The target is the lysozyme inhibitor LprI-like N-terminal domain-containing protein from Acinetobacter.

Target sequence: MMKYLTNLIFYAFLSTSICSIAYAKCNQTDQLQTYSCMEQQLKTDKVKMNKIYQRIYQQYDAKNKALLEKAQKAWLSYRDAQCTELTGSLYYGAMGLASGFAHLDCEMNATQFRLKELTSLLEGQ

Starting antibody Fv (numbered sequentially per chain, H: for heavy and L: for light, with target residues unprefixed): VH: QITLKESGPTLVKPTQTLTLTCTFSGFSLSTSLVGISWIRQPPGKALEWLASIIFYGFNKNNPSLKSRLTVTKDTSKNQVVLTMTNMDPVDTATYYCARLTYTSDGIPYMDVWGQGTLVTVSS VL: DIQMTQSPSSLSTSVGDRVTITCRASQGISNSLAWYQQKPGKAPKLLIYAASNLQSGVASRFSGSGSGTDFTFTISSLQPEDVATYFCQQLYSAPPTFGQGTKLEIK

Here is the predicted structure of the unmutated complex.
């Protein structure tokens, strides 16, 4: 928790372009290209997460399907509160691309962590 | 070419809600890294920023007016709507919408403005 | 909020003269500054963005310089059509704020 906030704020606002792991991997000389790279990576991660979720869903009985849906809805609500509402408020003052980078980094980290959780459910038989 | 045009009522009574629409062409909010800003200018006075709606639908509202302002978008119609509640004679101004864009280094600027619409708030 | 102070508030000069307008920010804004021209009854027209970049379609006699807190806008040789009010704007921090304007007239 503290690690994500520190890395996001510290890297995104320093005059150097070093931010999160996702930002560094996509970092280009052109910030618009860096932004587009991060958007594409997030899209790929979301597709991967949705595929793993559907595989678990098809394996579960009706009771566990309902519990999985409840958990996923709660996670989606958390992600939107954290990465859109809270991040938007924290980066309100920045008129450049910082709020966009912060949003993308937040969603990428949340999605990657959710992938780990769902993968454990699938493999935990 | 890139154009923006403001539309809505030109006369509003005190306490009423103002709704202005910015209709634009030559770009899309869904496929471009751009935003729309609302700015006003009271007669003979300096320009005042009201709000911006940018990528991912982030809204930035002027804190001095925050509870009065709502900005929404309809990307399929190339429109952004400003709603401002509880209008007062001091809100009489020309209202502009402008496109907010960025340099390759991420520096913002407002490159194209609409012609503006004068809104008079009077009994 | 970051305050933008322009100088002078008005200026009267001759065709062909060099015009200089300054803008000072109350805090550092890096190069996140724009210059506009506004004629009576018209919308602002962007001339300069990012402190020194000339907008497409704008005459080369217009230029801007500076970073941090002190910025200069220059017209190298004043033309009759340049009669207008000129504004600076910072876009570093919300709320983005404008200078009060400089009214430019021909003697």
């Amino acid at each position: 928790m503290m690690k994500y906030l520190t890395n996001l704020i510290f890297y995104a606002f320093l005059s150097t372009s070093i931010c999160s792991i996702a930002y560094a991997k996509c970092n280009q000389t052109d910030q618009l290209q860096t932004y587009s790279c991060m958007e594409q990576q997030l899209k790929t991660d979301k597709v991967k997460m949705n595929k793993i979720y559907q595989r678990i869903y098809q394996q579960y009985d009706a009771k566990n399907k309902a519990l999985l849906e409840k958990a996923q809805k709660a996670w989606l609500s958390y992600r939107d509160a954290q990465c859109t509402e809270l991040t938007g408020s924290l980066y309100y003052g920045a008129m450049g691309l910082a709020s966009g980078f912060a949003h993308l980094d937040c969603e990428m980290n949340a999605t990657q962590f959710r992938l780990k959780e769902l993968t454990s459910l699938l493999e935990g038989q | 070419q890139i154009t923006l045009k403001e539309s809505g009522p030109t006369l509003v009574k005190p306490t009423q809600t103002l709704t202005l629409t910015c209709t634009f062409s030559g770009f899309s909010l869904s496929t471009s890294l751009v935003g729309i800003s609302w700015i006003r200018q009271p007669p003979g006075k300096a320009l005042e920023w009201l709000a911006s709606i940018i990528f991912y639908g982030f809204n930035k509202n002027n804190p001095s007016l925050k509870s009065r302002l709502t900005v929404t978008k309809d990307t399929s119609k190339n429109q952004v709507v400003l709603t401002m509640t509880n209008m007062d004679p001091v809100d009489t101004a020309t209202y502009y919408c402008a496109r907010l864009t960025y340099t390759s280094d991420g520096i913002p600027y407002m490159d194209v403005w609409g012609q503006g619409t004068l809104v008079t708030v009077s009994s | 909020d970051i305050q933008m102070t322009q100088s002078p508030s008005s200026l009267s000069t001759s065709v062909g003269d060099r015009v200089t307008i300054t803008c000072r920010a109350s805090q550092g804004i890096s190069n996140s500054l724009a210059w506009y021209q506004q004629k009576p009854g018209k919308a602002p027209k962007l001339l300069i963005y990012a402190a020194s970049n000339l907008q497409s379609g704008v005459a080369s006699r217009f230029s801007g310089s500076g970073s941090g807190t002190d910025f200069t806008f220059t017209i190298s040789s004043l033309q009759p059509e340049d009669v207008a009010t000129y504004f600076c704007q910072q876009l570093y921090s919300a709320p983005p704020t404008f200078g009060q304007g400089t009214k430019l007239e021909i003697k």

All structures and binding effects described here were computed rather than measured.

The first trial put glutamine in place of H:Tyr102 in CDR-H3, a mutation worth a look because it severely impaired predicted binding. The tyrosine ring had rested against the target's Gly96 and Leu97. The variant could not be placed reliably on the target, so its contacts were unknown, but a flexible, polar amide was plausibly a poor match for that nonpolar patch. The starting design remained the running best.

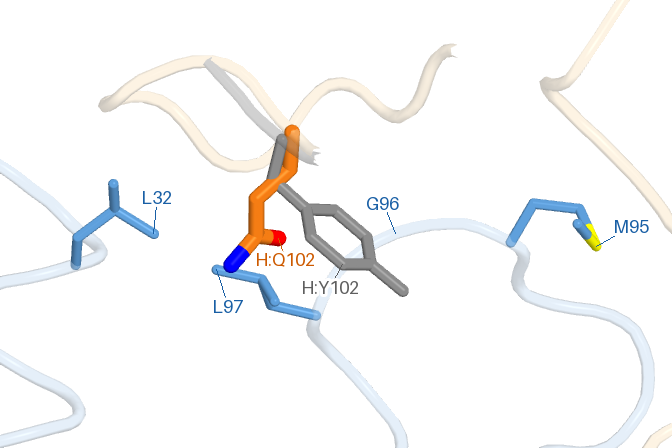
Glutamine in place of H:Tyr102, overlaid on the earlier design's pose near Gly96 and Leu97, with the old side chain gray, the new one orange and target residues blue. Only one of the repeated predictions is pictured each time, with dashes for its possible hydrogen bonds; only those that persist from model to model count as bonds in the text.

A variant with methionine in place of H:Leu33 in CDR-H1, plus valine in place of H:Phe55 and methionine in place of H:Tyr56 in CDR-H2, was expected to bind less tightly than the running best. All three new side chains touched Tyr35, but positions H:33 and H:55 let go of Leu97, and the tyrosine's hydrogen bond to Glu39 disappeared. Either loss could have contributed, and the mutations were dropped.

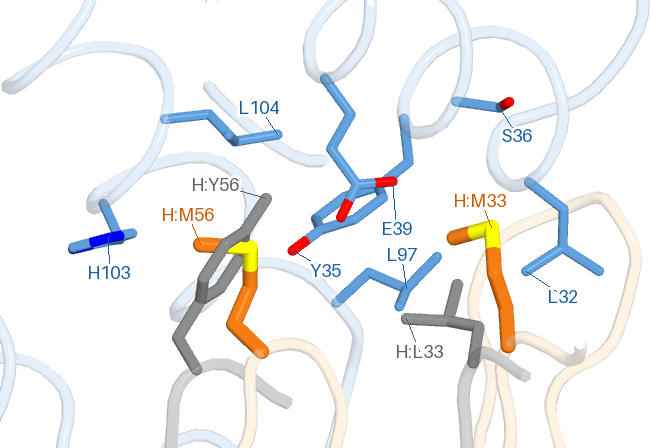
Methionines in place of H:Tyr56 and H:Leu33, near Leu32, Tyr35, Glu39, Leu97 and His103.

The next variant was built with valine in place of H:Ile36 in CDR-H1 and phenylalanine in place of H:Tyr102. It was predicted to be neither stronger nor weaker, and was not kept. Neither residue at H:36 steadily touched the target. Phenylalanine held on to Gly96 and Leu97, suggesting that this contact did not need the hydroxyl, although H:Leu33 lost touch with Leu97.

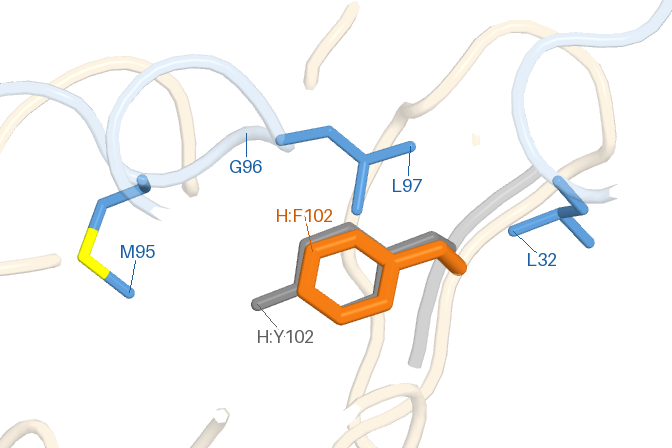
Phenylalanine in place of H:Tyr102, beside Gly96 and Leu97.

When methionine in place of H:Asn61 in CDR-H2 was examined, modelled binding was essentially unaffected. This position hydrogen-bonded to Tyr92 through its backbone, which methionine could do too. L:Ala94 lost its packing with Tyr92 and Met95 at no evident net cost, and the asparagine stayed.

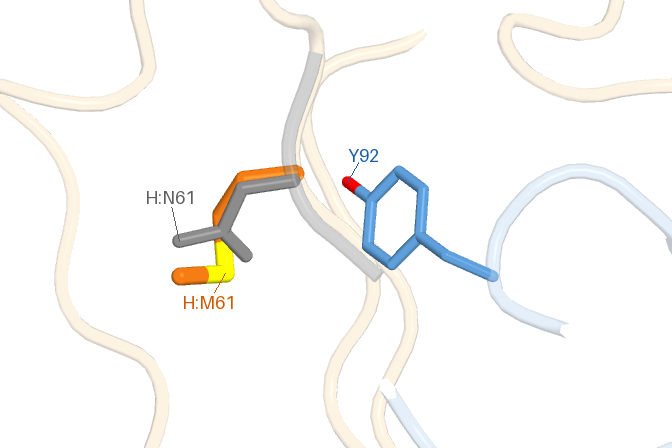
Methionine in place of H:Asn61, beside Tyr92.

Per the model, leucine in place of H:Tyr102 with lysine in place of H:Ser104, both in CDR-H3, probably did not alter affinity. Leucine lay against Leu32 and Leu97, hinting that a nonpolar side chain could serve without a ring. Lysine kept the backbone hydrogen bond to Gln31 but lost Asp30. Elsewhere, H:Phe58 reached Thr87, while H:Leu33 lost Leu97, H:Tyr56 lost Tyr35 and H:Asp105 lost its bond to Gln31. Neither mutation went forward.

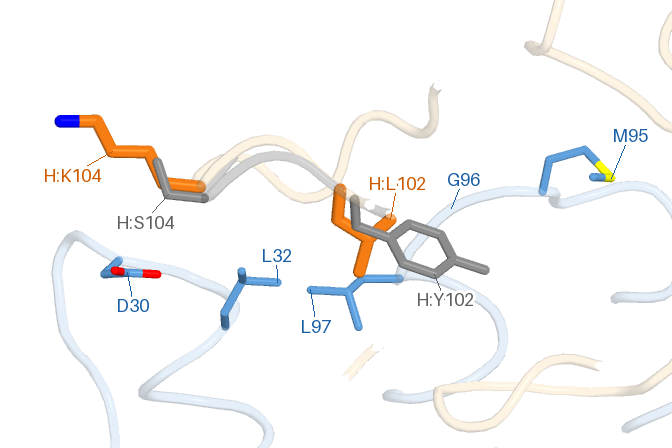
Leucine in place of H:Tyr102 and lysine in place of H:Ser104, near Asp30, Leu32 and Leu97.

With tyrosine in place of L:Ser93 in CDR-L3, predicted binding stayed put. Both residues only grazed Gly93 and Met95, so the large ring apparently found no useful surface to cover. The serine was retained.

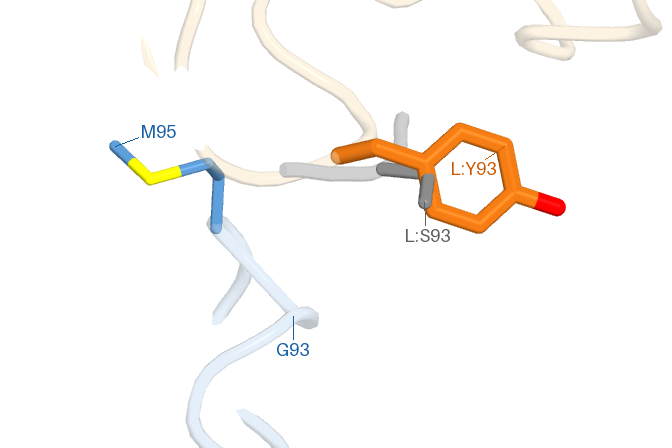
Tyrosine in place of L:Ser93, near Gly93 and Met95.

Isoleucine in place of H:Lys60 in CDR-H2, paired with phenylalanine in place of H:Tyr102, deserved attention because it sharply impaired computed binding. The lysine had leaned on Tyr92 and hydrogen-bonded to the backbone of Tyr91, Tyr92 and Ala94 in a target loop. No dependable bound structure emerged for the variant, which was discarded. Since the phenylalanine had been tolerated earlier, the likelier cause was isoleucine, whose side chain cannot donate hydrogen bonds.

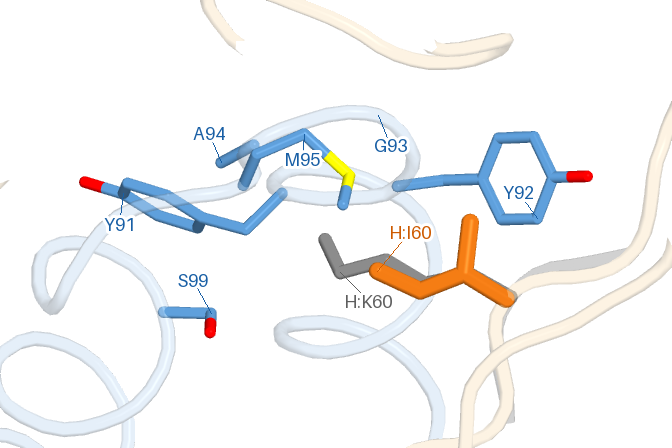
Isoleucine in place of H:Lys60, near Tyr91, Tyr92 and Ala94.

The variant with histidine in place of H:Phe55, tryptophan in place of H:Tyr56 and serine in place of H:Asp105 was expected to bind more tightly than the running best. Histidine gave up phenylalanine's contacts with Leu97 and Gly100, instead lying against Tyr35 and hydrogen-bonding to it and to Glu39. Tryptophan lacked the old tyrosine's bond to Glu39 but spread across Thr84, Ser99, Gly100 and His103, taking over contacts from H:Phe58. In CDR-H3, serine preserved the backbone bond to Gln31.

Histidine may have satisfied the glutamate while the broad indole covered helical surface, though no mutation was tested alone. All three were carried forward.

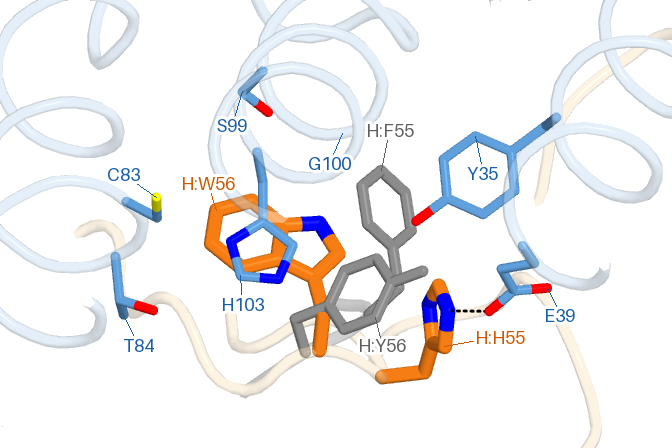
Tryptophan in place of H:Tyr56 and histidine in place of H:Phe55, near Tyr35, Glu39, Thr84, Ser99 and His103.

A variant with tyrosine in place of H:Ile54 in CDR-H2 was built from this new running best, and it was the stronger predicted binder. Isoleucine had made no lasting target contact, and tyrosine only brushed Met95. The neighbours changed more: H:Trp56 traded Thr84 for Leu97, H:Phe58 picked up Thr84 and Thr87, and H:His55 lost its hydrogen bond to Tyr35. The benefit may therefore have come from the loop settling differently. The tyrosine was kept.

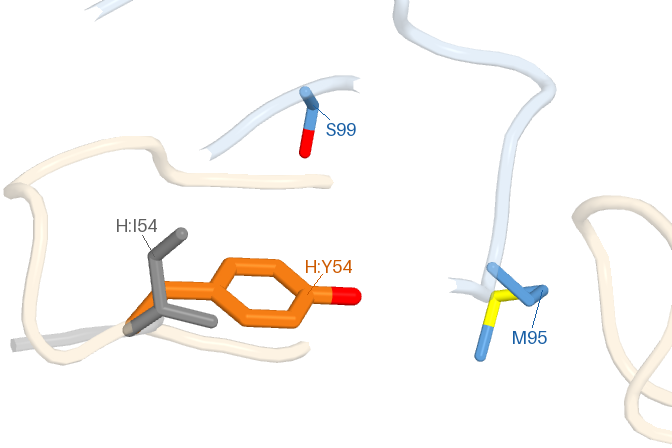
Tyrosine in place of H:Ile54, near Met95 and Ser99.

Next, serine in place of H:Thr31 in CDR-H1 was examined together with phenylalanine in place of H:Tyr102. Modelled binding was enhanced, and both joined the running best. Their own contacts did not explain why: H:31 still had no steady partner, and the ring still met Gly96 and Leu97. However, H:Tyr54 gained a hydrogen bond to the Met95 backbone, and H:Lys60 regained one to the Tyr91 backbone. Phenylalanine had brought no gain in earlier pairings, so the serine or the remodelled surroundings may have mattered.

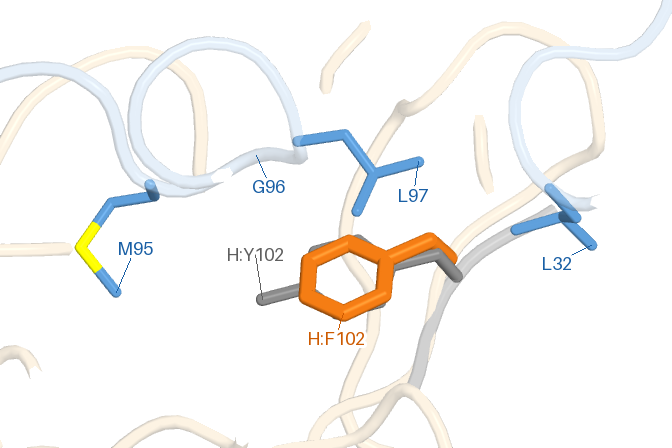
Phenylalanine in place of H:Tyr102, with Leu32, Met95, Gly96 and Leu97.

According to the model, tyrosine in place of both H:Leu33 and H:Phe102 lowered affinity considerably. At H:33, tyrosine kept Leu32 and Tyr35 but lost Leu97, while the contacts at H:102 were unchanged. H:Trp56 exchanged Tyr35 and Leu97 for Thr84 and Gly88, H:Phe58 reached Ser89, and H:Tyr54 lost its bond to Met95. Extra bulk at H:33 may have displaced CDR-H2, but the restored hydroxyl at H:102 could also have contributed. The pair was rejected.

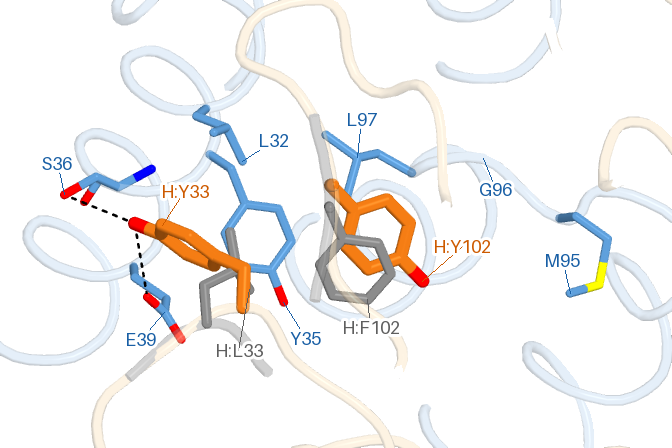
Tyrosines in place of H:Leu33 and H:Phe102, near Leu32, Tyr35, Gly96 and Leu97.

With tyrosine in place of H:Trp56 and glycine in place of H:Ser104, predicted binding went down steeply. Tyrosine formed hydrogen bonds to Ser99 and the Gly100 backbone, yet no longer reached Tyr35 or Leu97. Glycine kept the backbone bond to Gln31, while H:Lys60 lost its bond to Tyr91. The new polar contacts may not have repaid the lost nonpolar coverage, or glycine may have loosened CDR-H3. The running best stood.

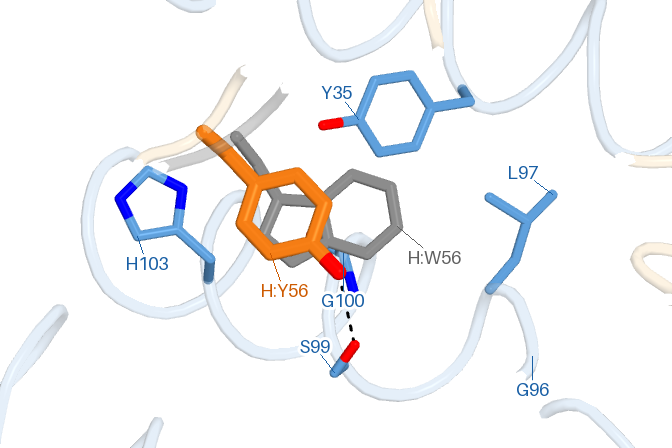
Tyrosine in place of H:Trp56, near Tyr35, Leu97, Ser99, Gly100 and His103.

Valine in place of H:Lys60 with tyrosine in place of H:Phe102 was instructive because it greatly weakened computed binding. Valine still touched Tyr92 but made none of lysine's hydrogen bonds to the target loop. Although H:102 kept its contacts, the bonds from H:Tyr54 to Met95 and from H:Gly106 to Leu97 vanished, as did the contact between L:Ala94 and Met95. As with isoleucine, losing the lysine's amino group was a likely cause, though neither trial isolated it. Both mutations were set aside.

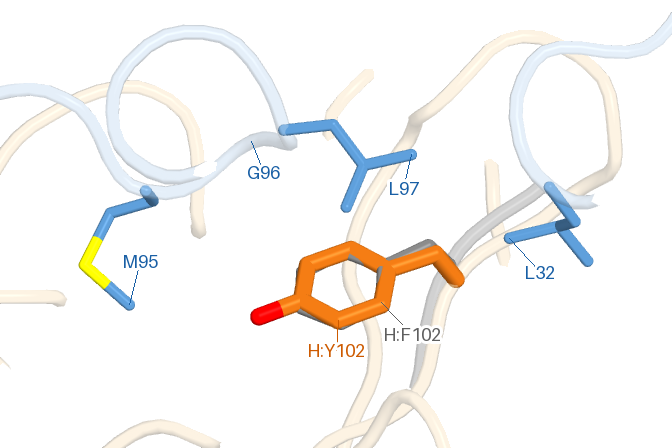
Tyrosine in place of H:Phe102, near Met95, Gly96 and Leu97.

The variant with valine in place of H:Leu33 and tyrosine in place of L:Ser93 was expected to bind about as well as the running best. The shorter valine retained Leu32 and Tyr35 but fell short of Leu97, perhaps offset by H:Phe102 reaching Leu32 and H:Ser104 reaching Asp30. The tyrosine again only skimmed Gly93 and Met95. Neither mutation was adopted.

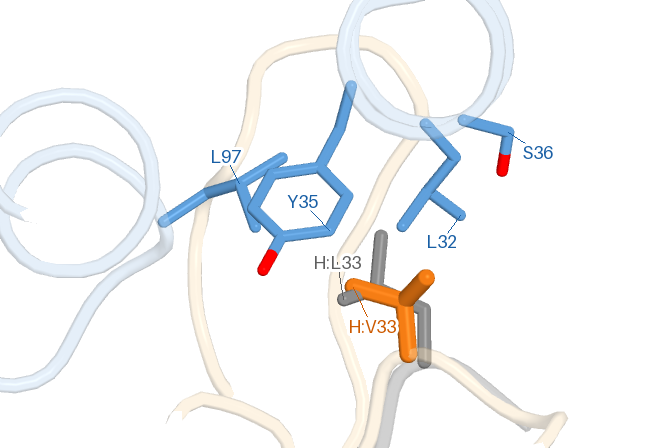
Valine in place of H:Leu33, near Leu32, Tyr35 and Leu97.

The best design overall came from the tenth trial and was predicted to bind far better than the start, with a confidently modelled interface. Its new residues were H:Ser31, H:Tyr54, H:His55, H:Trp56, H:Phe102 and H:Ser105.

Final sequence: VH: QITLKESGPTLVKPTQTLTLTCTFSGFSLSSSLVGISWIRQPPGKALEWLASIYHWGFNKNNPSLKSRLTVTKDTSKNQVVLTMTNMDPVDTATYYCARLTFTSSGIPYMDVWGQGTLVTVSS VL: DIQMTQSPSSLSTSVGDRVTITCRASQGISNSLAWYQQKPGKAPKLLIYAASNLQSGVASRFSGSGSGTDFTFTISSLQPEDVATYFCQQLYSAPPTFGQGTKLEIK

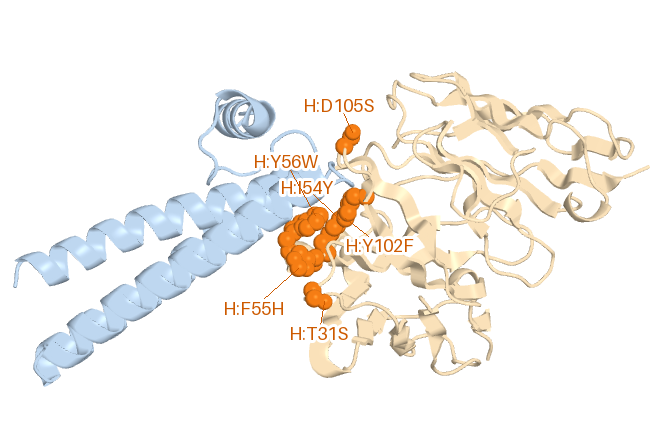
The final complex, with the target pale blue, the binder pale orange and side chains that differ from the start as orange spheres.

Against this target, the predictions favored an aromatic-rich CDR-H2 with well-placed hydrogen-bond donors. That meant tryptophan at H:56 and phenylalanine at H:58 covering the helical surface around Ser99 and His103, histidine at H:55 meeting Tyr35 and Glu39, and tyrosine at H:54 and lysine at H:60 bonding to the backbone between Tyr91 and Met95. Of the retained mutations, only H:Tyr54 showed its predicted benefit alone.

Around Leu97, they favored a nonpolar side chain at H:102, phenylalanine in the best design, and a modest aliphatic one at H:33. H:Pro108, L:Ala94 and L:Pro96 lay against Met95. Positions H:61, H:104 and H:105 bonded through their backbones and accepted some substitutions, while extra bulk at L:93 added nothing.

The clearest thing to avoid was glutamine at H:102. Branched nonpolar residues at H:60, tyrosine at H:33, smaller side chains at H:56 and glycine at H:104 also accompanied weaker predicted binding, although always alongside other mutations.